User: What surface does this nanobody cover on its target, an L,D-TPase catalytic domain-containing protein from Alphaproteobacteria?

Target: MLVPTAALAGVRAVIDLSEQEMTVYVNGWPRHTWPVSTGRPGYPTPTGSFQPIRLERKWFSRKYDWAPMPHSVFFRGGYAIHGTTEIRRLGHRASHGCVRLHPDNAATLFGLIERYGKANSRIVISR

Starting nanobody: QVQLVETGGGLVQTGGSLRLSCKASGRTSGISVMGWFRQAPGKERDFVAKITWRDDSTTYADSVKGRFTISRDNASNMVYLLMNNLKPEDTAVYYCAAAQRLPAVYGRDNLKEYWGQGTQVTVSS

Computed backbone of the complex, before any changes:
Amino acid sequence: MLVPTAALAGVRAVIDLSEQEMTVYVNGWPRHTWPVSTGRPGYPTPTGSFQPIRLERKWFSRKYDWAPMPHSVFFRGGYAIHGTTEIRRLGHRASHGCVRLHPDNAATLFGLIERYGKANSRIVISR
Amino acid sequence: QVQLVETGGGLVQTGGSLRLSCKASGRTSGISVMGWFRQAPGKERDFVAKITWRDDSTTYADSVKGRFTISRDNASNMVYLLMNNLKPEDTAVYYCAAAQRLPAVYGRDNLKEYWGQGTQVTVSS
Repeated sequence: MLVPTAALAGVRAVIDLSEQEMTVYVNGWPRHTWPVSTGRPGYPTPTGSFQPIRLERKWFSRKYDWAPMPHSVFFRGGYAIHGTTEIRRLGHRASHGCVRLHPDNAATLFGLIERYGKANSRIVISR
Repeated sequence: QVQLVETGGGLVQTGGSLRLSCKASGRTSGISVMGWFRQAPGKERDFVAKITWRDDSTTYADSVKGRFTISRDNASNMVYLLMNNLKPEDTAVYYCAAAQRLPAVYGRDNLKEYWGQGTQVTVSS
């Protein structure tokens, strides 16, 4: 009996907190490697393996003075992967816990997850 | 910057075996994965197998698992695809592919993808 390889189906976004970098796999093959900005000291980004739970093309953070969070991919409570206008901070820990991407990259990831489905997508965050 | 050259394709009867080879040359520093894709006439290019450079872990498409084996030679930047128990549905042009991590220098995408020219594999009845 052959065991299906779940890693070959869908989208995997793998975030390396130490490198501040995301690699996006589509159907098991790496397609992108993007700089990210995750939580600064005192605002840790959760580690682990998550499925996307909610997609919001437009979102504004009430907690942080209605800051725009375009193409938000929520993966645990209020934590999301989203676009940011603070592109100079990419590659550095500067957020309040979310995973920030260049706006074009956030749109690309969002579109991939939309296309393949949340159930066929994984977000993996490790140190 | 990286060039990939496939060899080993050809005509083989059902149940036969072939071994494909792919040599990566040029500025190969930073290659993180190499693998094989195939494209039958009128179809999309499909994933076959990959091998990850850091730990030699392998992944296979379900349609080839148990029949195909990917391996590499660290010394020569060679990647091999041993194809056993070949079937007519394995007939395709087989492409070698590589992904290279570029140094992170404030770019939007630090991954470069390379493809070989392809080698024909034909499995006859």

Advisor: It mainly covers the target's strand from Trp29 to Pro35, along with Leu8, Glu21 and a patch around His102. Framework and CDR side chains surround target Trp29, while CDR3 runs beside target His32 and Thr33. Numbering is sequential along each chain, with no antibody scheme. All structures and binding outcomes here are predictions from modeled complexes, not measurements.

User: If the binder carries p.Ala99Ile/p.Arg108Leu/p.Asp109Pro, does binding get stronger?

Advisor: No, predicted binding stays about the same, so the parent sequence is unchanged. The pose differs, though. In CDR3, position 108 loses its salt bridge to target Asp104, and 109 its hydrogen bonds to target His32 and Thr33. Ile99 settles against target Arg62, Asp65 and Trp66 instead, so this says little about what the original site tolerates.

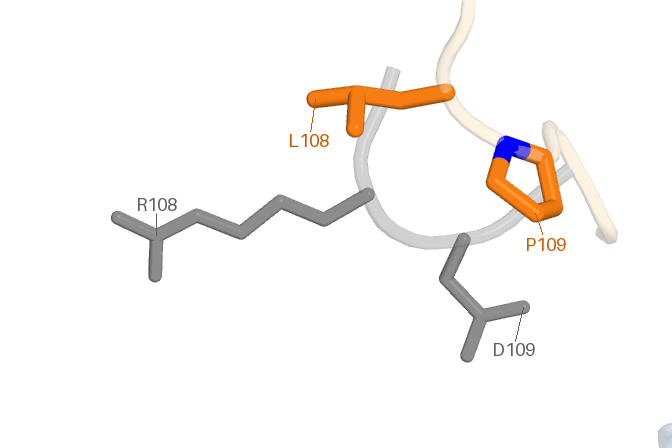
Close-up of p.Arg108Leu/p.Asp109Pro with the old binder laid onto the new pose, old side chains gray and new ones orange; target residues, blue in close-ups, are too distant to appear. Only one of the repeated predictions is pictured each time, with dashes for its possible hydrogen bonds; the text goes by what most predictions agree on, which may be fewer bonds.

User: Briefly, what does p.Ser29Phe/p.Lys50Arg do to binding?

Advisor: It is predicted to impair it. Binder position 29, in CDR1, makes no lasting contact either way. In CDR2, Arg50 keeps lysine's hydrogen bond to the target Gly28 backbone and its contact with target Trp29, adding target Tyr25. These contacts don't explain the decline.

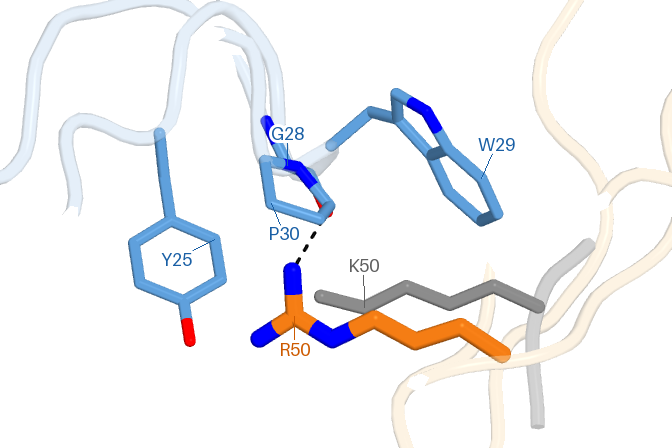
Close-up of p.Lys50Arg with target Tyr25, Gly28, Trp29 and Pro30.

User: Does the binder bind better with p.Thr52Asp/p.Glu113Thr?

Advisor: Yes, better in the model, and this mutant becomes the parent sequence. CDR3 position 113 gives up a salt bridge to target Arg31, but threonine still hydrogen-bonds to target Trp29 and now rests against it, as does binder Ala99. A snugger fit around that ring may outweigh the lost charge pair. Position 52 in CDR2 has no stable contact before or after, though it could contribute indirectly.

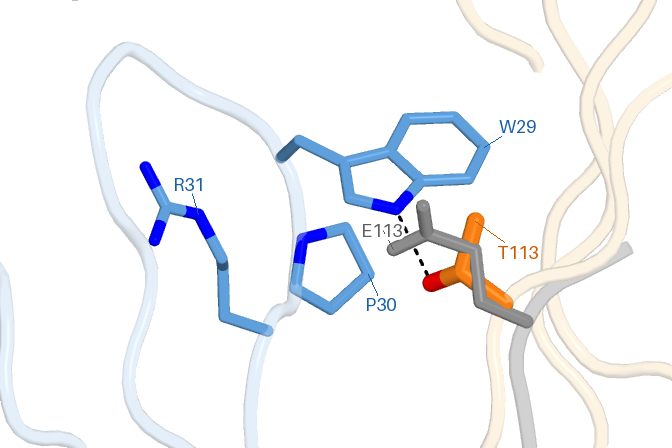
Close-up of p.Glu113Thr with target Trp29, Pro30 and Arg31.

User: Assume p.Val33Met/p.Asp109Leu is introduced. Is binding predicted to drop?

Advisor: Yes, sharply. Met33 in CDR1 touches target Trp29 and Pro30, as valine does. Leucine's side chain, however, cannot make Asp109's hydrogen bonds to target His32 and the Thr33 backbone, and it only grazes target Trp34. Binder Asn110 also loses its backbone bond to target Thr33, suggesting that the aspartate holds the loop against the strand.

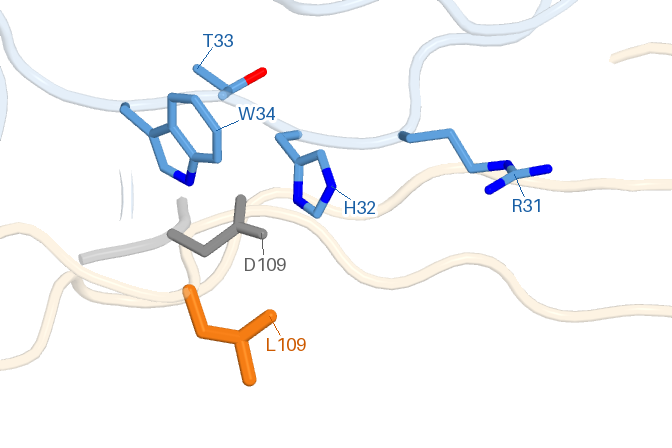
Close-up of p.Asp109Leu with target Arg31, His32, Thr33 and Trp34.

User: Could p.Gly35Tyr/p.Ala97Met/p.Arg101Leu weaken the interaction?

Advisor: Yes, it is predicted to weaken it greatly, and no reliable pose emerges. Binder Gly35 and Ala97 lie beside target Trp29, where larger side chains may crowd the ring. Leucine at 101 also cannot keep arginine's salt bridge to target Glu21. Any of these could be responsible.

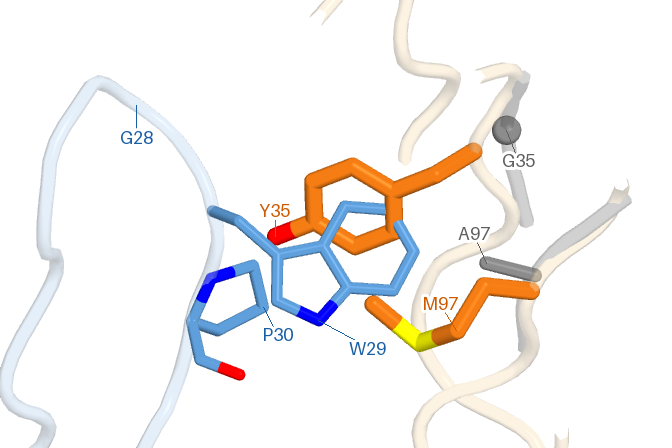
Close-up of p.Gly35Tyr/p.Ala97Met laid onto the parent's pose, with target Gly28, Trp29 and Pro30.

User: With p.Ala99Ile/p.Asp109Asn/p.Thr113Glu, would binding get stronger?

Advisor: No, it is predicted to weaken severely, with no dependable pose. Binder Ala99 and Thr113 both sit against target Trp29, and both grow. Asparagine at 109 keeps aspartate's shape but loses the charge and swaps an acceptor oxygen for a donor, which may suit target His32 and Thr33 poorly.

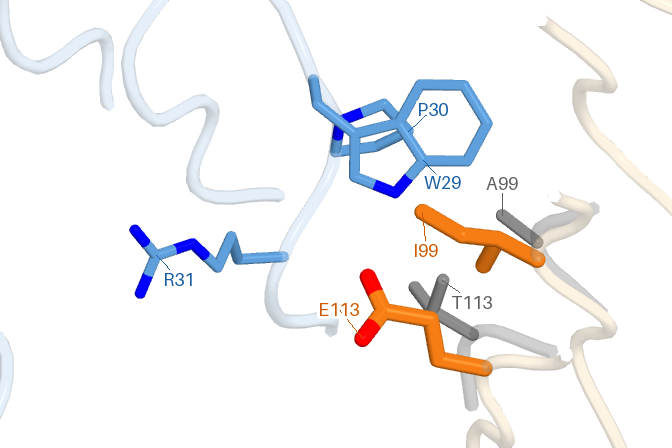
Close-up of p.Ala99Ile/p.Thr113Glu laid onto the parent's pose, with target Trp29, Pro30 and Arg31.

User: And p.Ala99Trp/p.Thr113Trp, in brief?

Advisor: It heavily impairs predicted binding, and the model finds no convincing placement. Aromatic rings can stack, but these replace small side chains already touching target Trp29, so there is probably too little room. Threonine's hydrogen-bonding hydroxyl goes too.

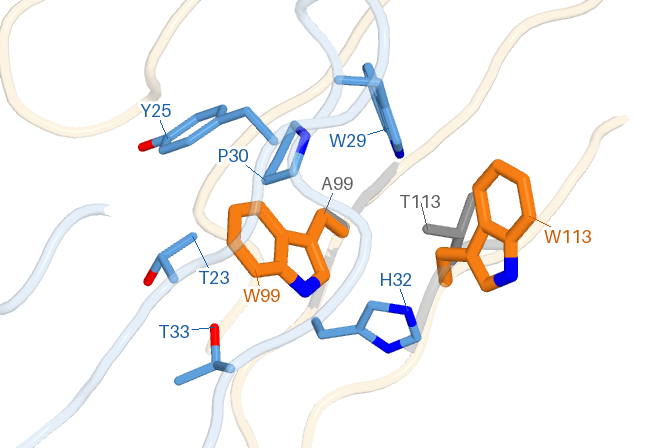
Close-up of p.Ala99Trp/p.Thr113Trp laid onto the parent's pose, with target Tyr25, Trp29, Pro30 and His32 among the residues drawn.

User: Is binding better with just p.Ala99Ile/p.Asp109Asn?

Advisor: No, far worse by prediction, again without a trustworthy pose. Binder Thr113 stays this time, so the earlier collapse does not require glutamate there. Crowding at target Trp29 and disturbed hydrogen bonding at target His32 and Thr33 both remain plausible.

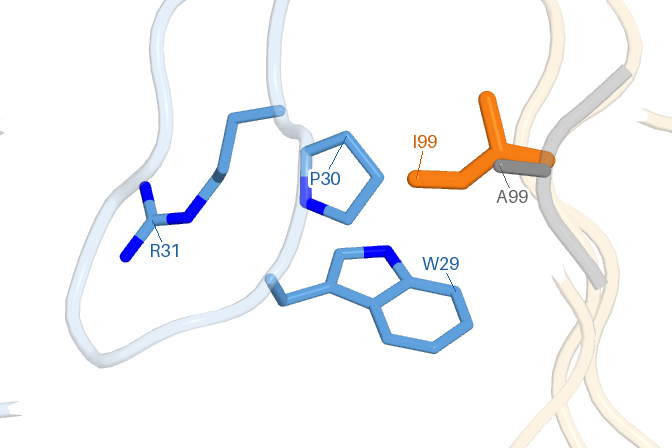
Close-up of p.Ala99Ile laid onto the parent's pose, with target Trp29, Pro30 and Arg31.

User: Suppose the binder has p.Arg108Gly/p.Asp109Pro/p.Leu111Ile. Is binding predicted to drop?

Advisor: Yes, steeply. Binder Arg108 only brushes the target in the present parent, as does glycine, and Ile111 retains leucine's contacts with target Pro30, His32 and Thr33. The clearest loss is at 109, where proline makes none of aspartate's hydrogen bonds. As with leucine there, binder Asn110's backbone bond to target Thr33 disappears.

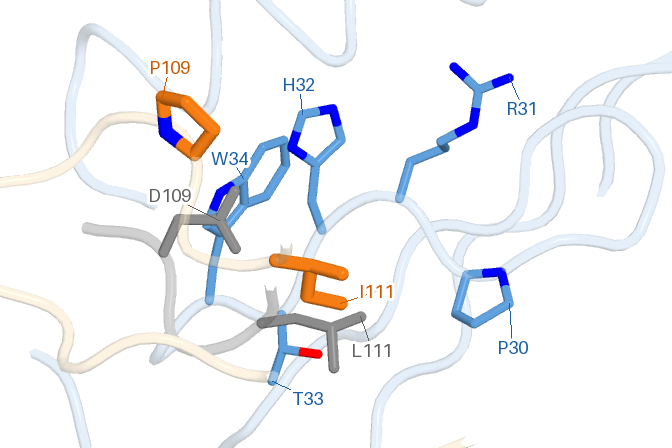
Close-up of p.Asp109Pro/p.Leu111Ile with the target strand from Pro30 to Trp34.

User: Might p.Asp109Pro/p.Asn110Tyr/p.Thr113Glu weaken the interaction?

Advisor: Yes, the predicted loss is large, and no credible pose remains. Proline removes the side chain that bonds to target His32 and Thr33, tyrosine adds bulk beside Thr33, and glutamate replaces the threonine fitted against target Trp29. Their shares cannot be separated.

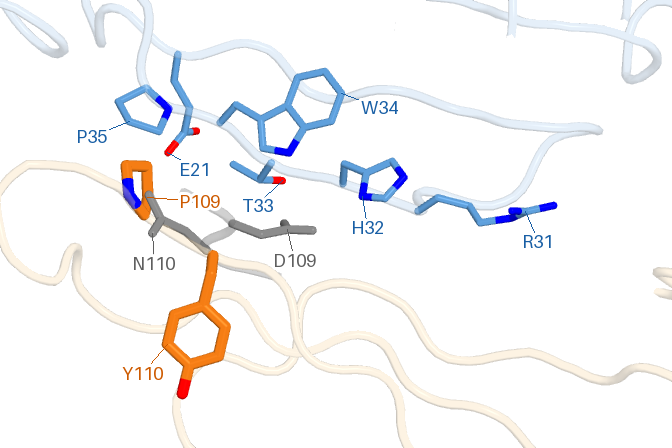
Close-up of p.Asp109Pro/p.Asn110Tyr laid onto the parent's pose, with target Glu21 and Arg31 through Pro35.

User: If the binder carries p.Gly107Asp/p.Leu111Ser, does binding strengthen?

Advisor: No, predicted binding weakens a great deal, and the pose shifts. Ser111 hydrogen-bonds to target Thr33 and still touches His32, but loses leucine's hydrophobic contact with target Pro30. Asp107 skims target Pro35 and Ile87, where glycine skims Pro35 and Asn105. Lost packing or a stiffer CDR3 could account for the result.

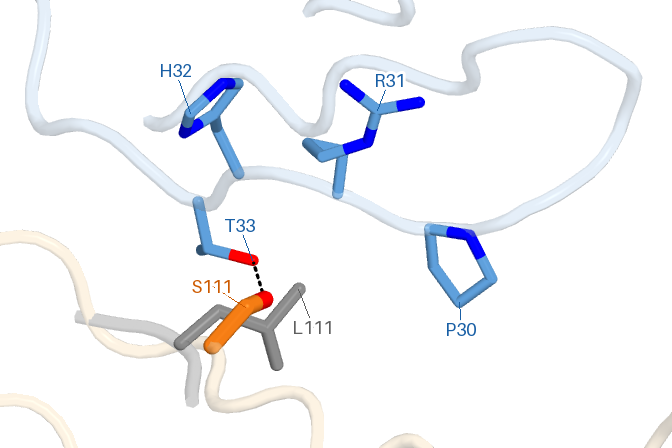
Close-up of p.Leu111Ser with target Pro30, Arg31, His32 and Thr33.

User: Briefly, how does p.Met34Leu/p.Arg108Gln/p.Asn110Arg affect binding?

Advisor: It improves predicted binding, and this mutant becomes the parent sequence. Arg110 keeps asparagine's backbone bond and packing with target Thr33, while its long, positive side chain lies against target Pro35 and forms a salt bridge with target Glu21. Binder positions 34 and 108 have only glancing contacts before and after. Arg110 is therefore the likeliest contributor, though it is not tested alone.

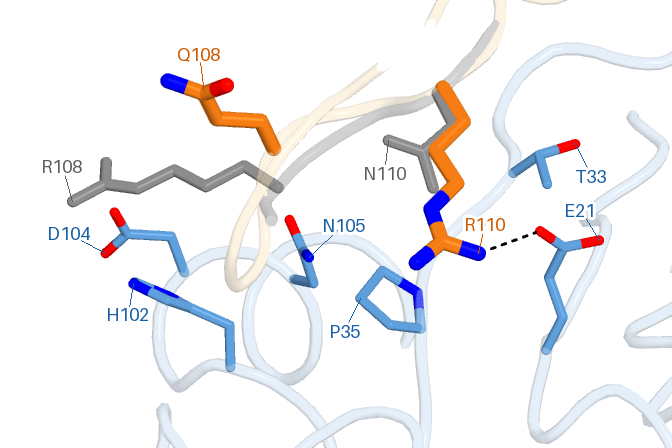
Close-up of p.Arg108Gln/p.Asn110Arg with target Glu21, Thr33, Pro35, His102, Asp104 and Asn105.

User: Does the binder do better with p.Lys50Leu/p.Arg110Leu/p.Leu111Thr?

Advisor: No, it is predicted to bind worse. Leu50 still touches target Trp29 but cannot hydrogen-bond to the target Gly28 backbone. Leu110 keeps the backbone pairing yet loses target Glu21 and Pro35. Thr111 gains a hydrogen bond to target Thr33 but leaves Pro30. A new salt bridge between binder Glu44 and target Arg115 apparently fails to compensate.

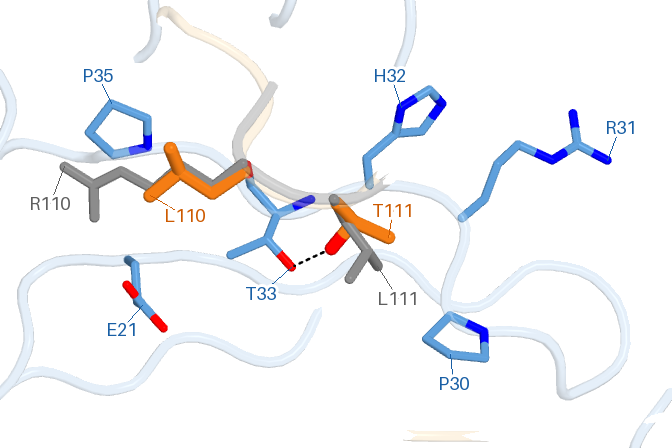
Close-up of p.Arg110Leu/p.Leu111Thr with target Glu21, Pro30 through Thr33, and Pro35.

User: Assume p.Leu34Tyr/p.Arg110Leu/p.Leu111Arg instead. Is binding predicted to fall?

Advisor: Yes, by a wide margin. Leu110 touches target Glu21 but cannot pair with its charge. Arg111 keeps leucine's contacts and adds a hydrogen bond to target Thr33, though it puts a charge on a site that may prefer hydrocarbon. Binder Tyr34, like leucine, hardly reaches target Trp29. The contacts explain the size of the drop only in part.

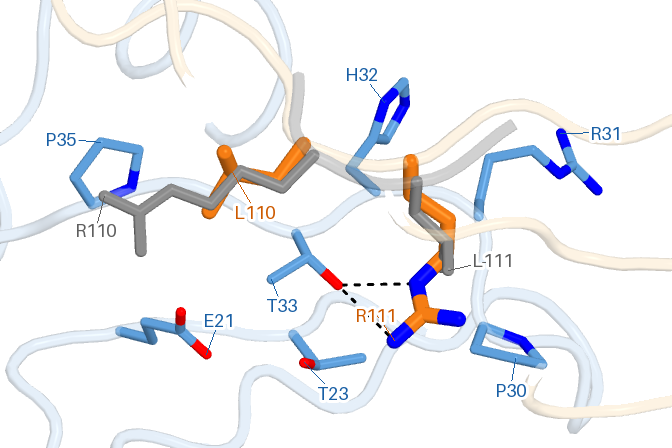
Close-up of p.Arg110Leu/p.Leu111Arg with target Glu21, Pro30, His32, Thr33 and Pro35 among the residues drawn.

User: Could p.Gly35Phe/p.Tyr106Trp weaken the interaction?

Advisor: Yes, it is expected to weaken it drastically, leaving no reliable pose. Binder Tyr106 lies against target Arg88, where tryptophan may fit differently. Phenylalanine at 35 puts a ring beside target Trp29, like tyrosine earlier. The shared outcome suggests crowding, though neither mutation at 35 is isolated.

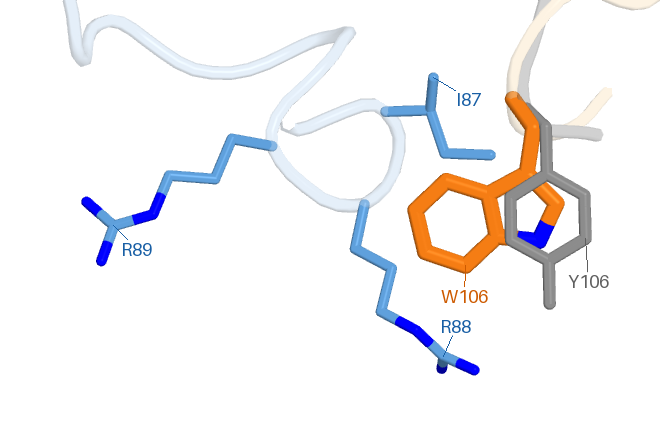
Close-up of p.Tyr106Trp with target Ile87, Arg88 and Arg89.

User: Which design comes out best overall?

Advisor: The one carrying p.Met34Leu/p.Thr52Asp/p.Arg108Gln/p.Asn110Arg/p.Glu113Thr. Its predicted binding is far better than the starting nanobody's, and its interface is modeled with confidence.

Final nanobody: QVQLVETGGGLVQTGGSLRLSCKASGRTSGISVLGWFRQAPGKERDFVAKIDWRDDSTTYADSVKGRFTISRDNASNMVYLLMNNLKPEDTAVYYCAAAQRLPAVYGQDRLKTYWGQGTQVTVSS

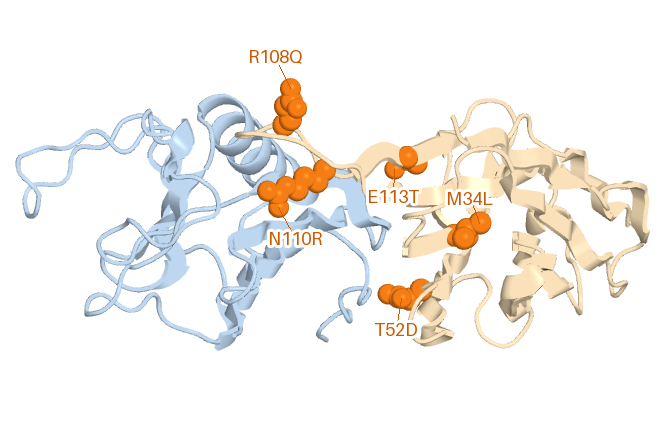
The whole final complex, target pale blue and binder pale orange, with side chains that differ from the start as orange spheres.

User: What does this target want from a binder?

Advisor: The predictions favor a close-fitting pocket for target Trp29. Binder Val33, Phe37 and Phe47 line it, Gly35, Ala97 and Ala99 stay small, and Thr113 adds a compact hydrogen-bonding group. Binder Lys50 reaches the target Gly28 backbone, while Phe47 and Thr59 cover target Leu8.

Along the strand, they favor binder Asp109 bonding to target His32 and Thr33, the backbone at 110 paired with target Thr33, and hydrophobic Leu111 over target Pro30. Positive side chains at binder 101 and 110 complement target Glu21.

They disfavor added bulk around target Trp29, polar replacements for binder Leu111, and losing Arg110's charge. Replacing binder Asp109 also fares badly, except in one mutant that adopts another pose. Since every mutant combines mutations, these preferences at individual positions remain inferences.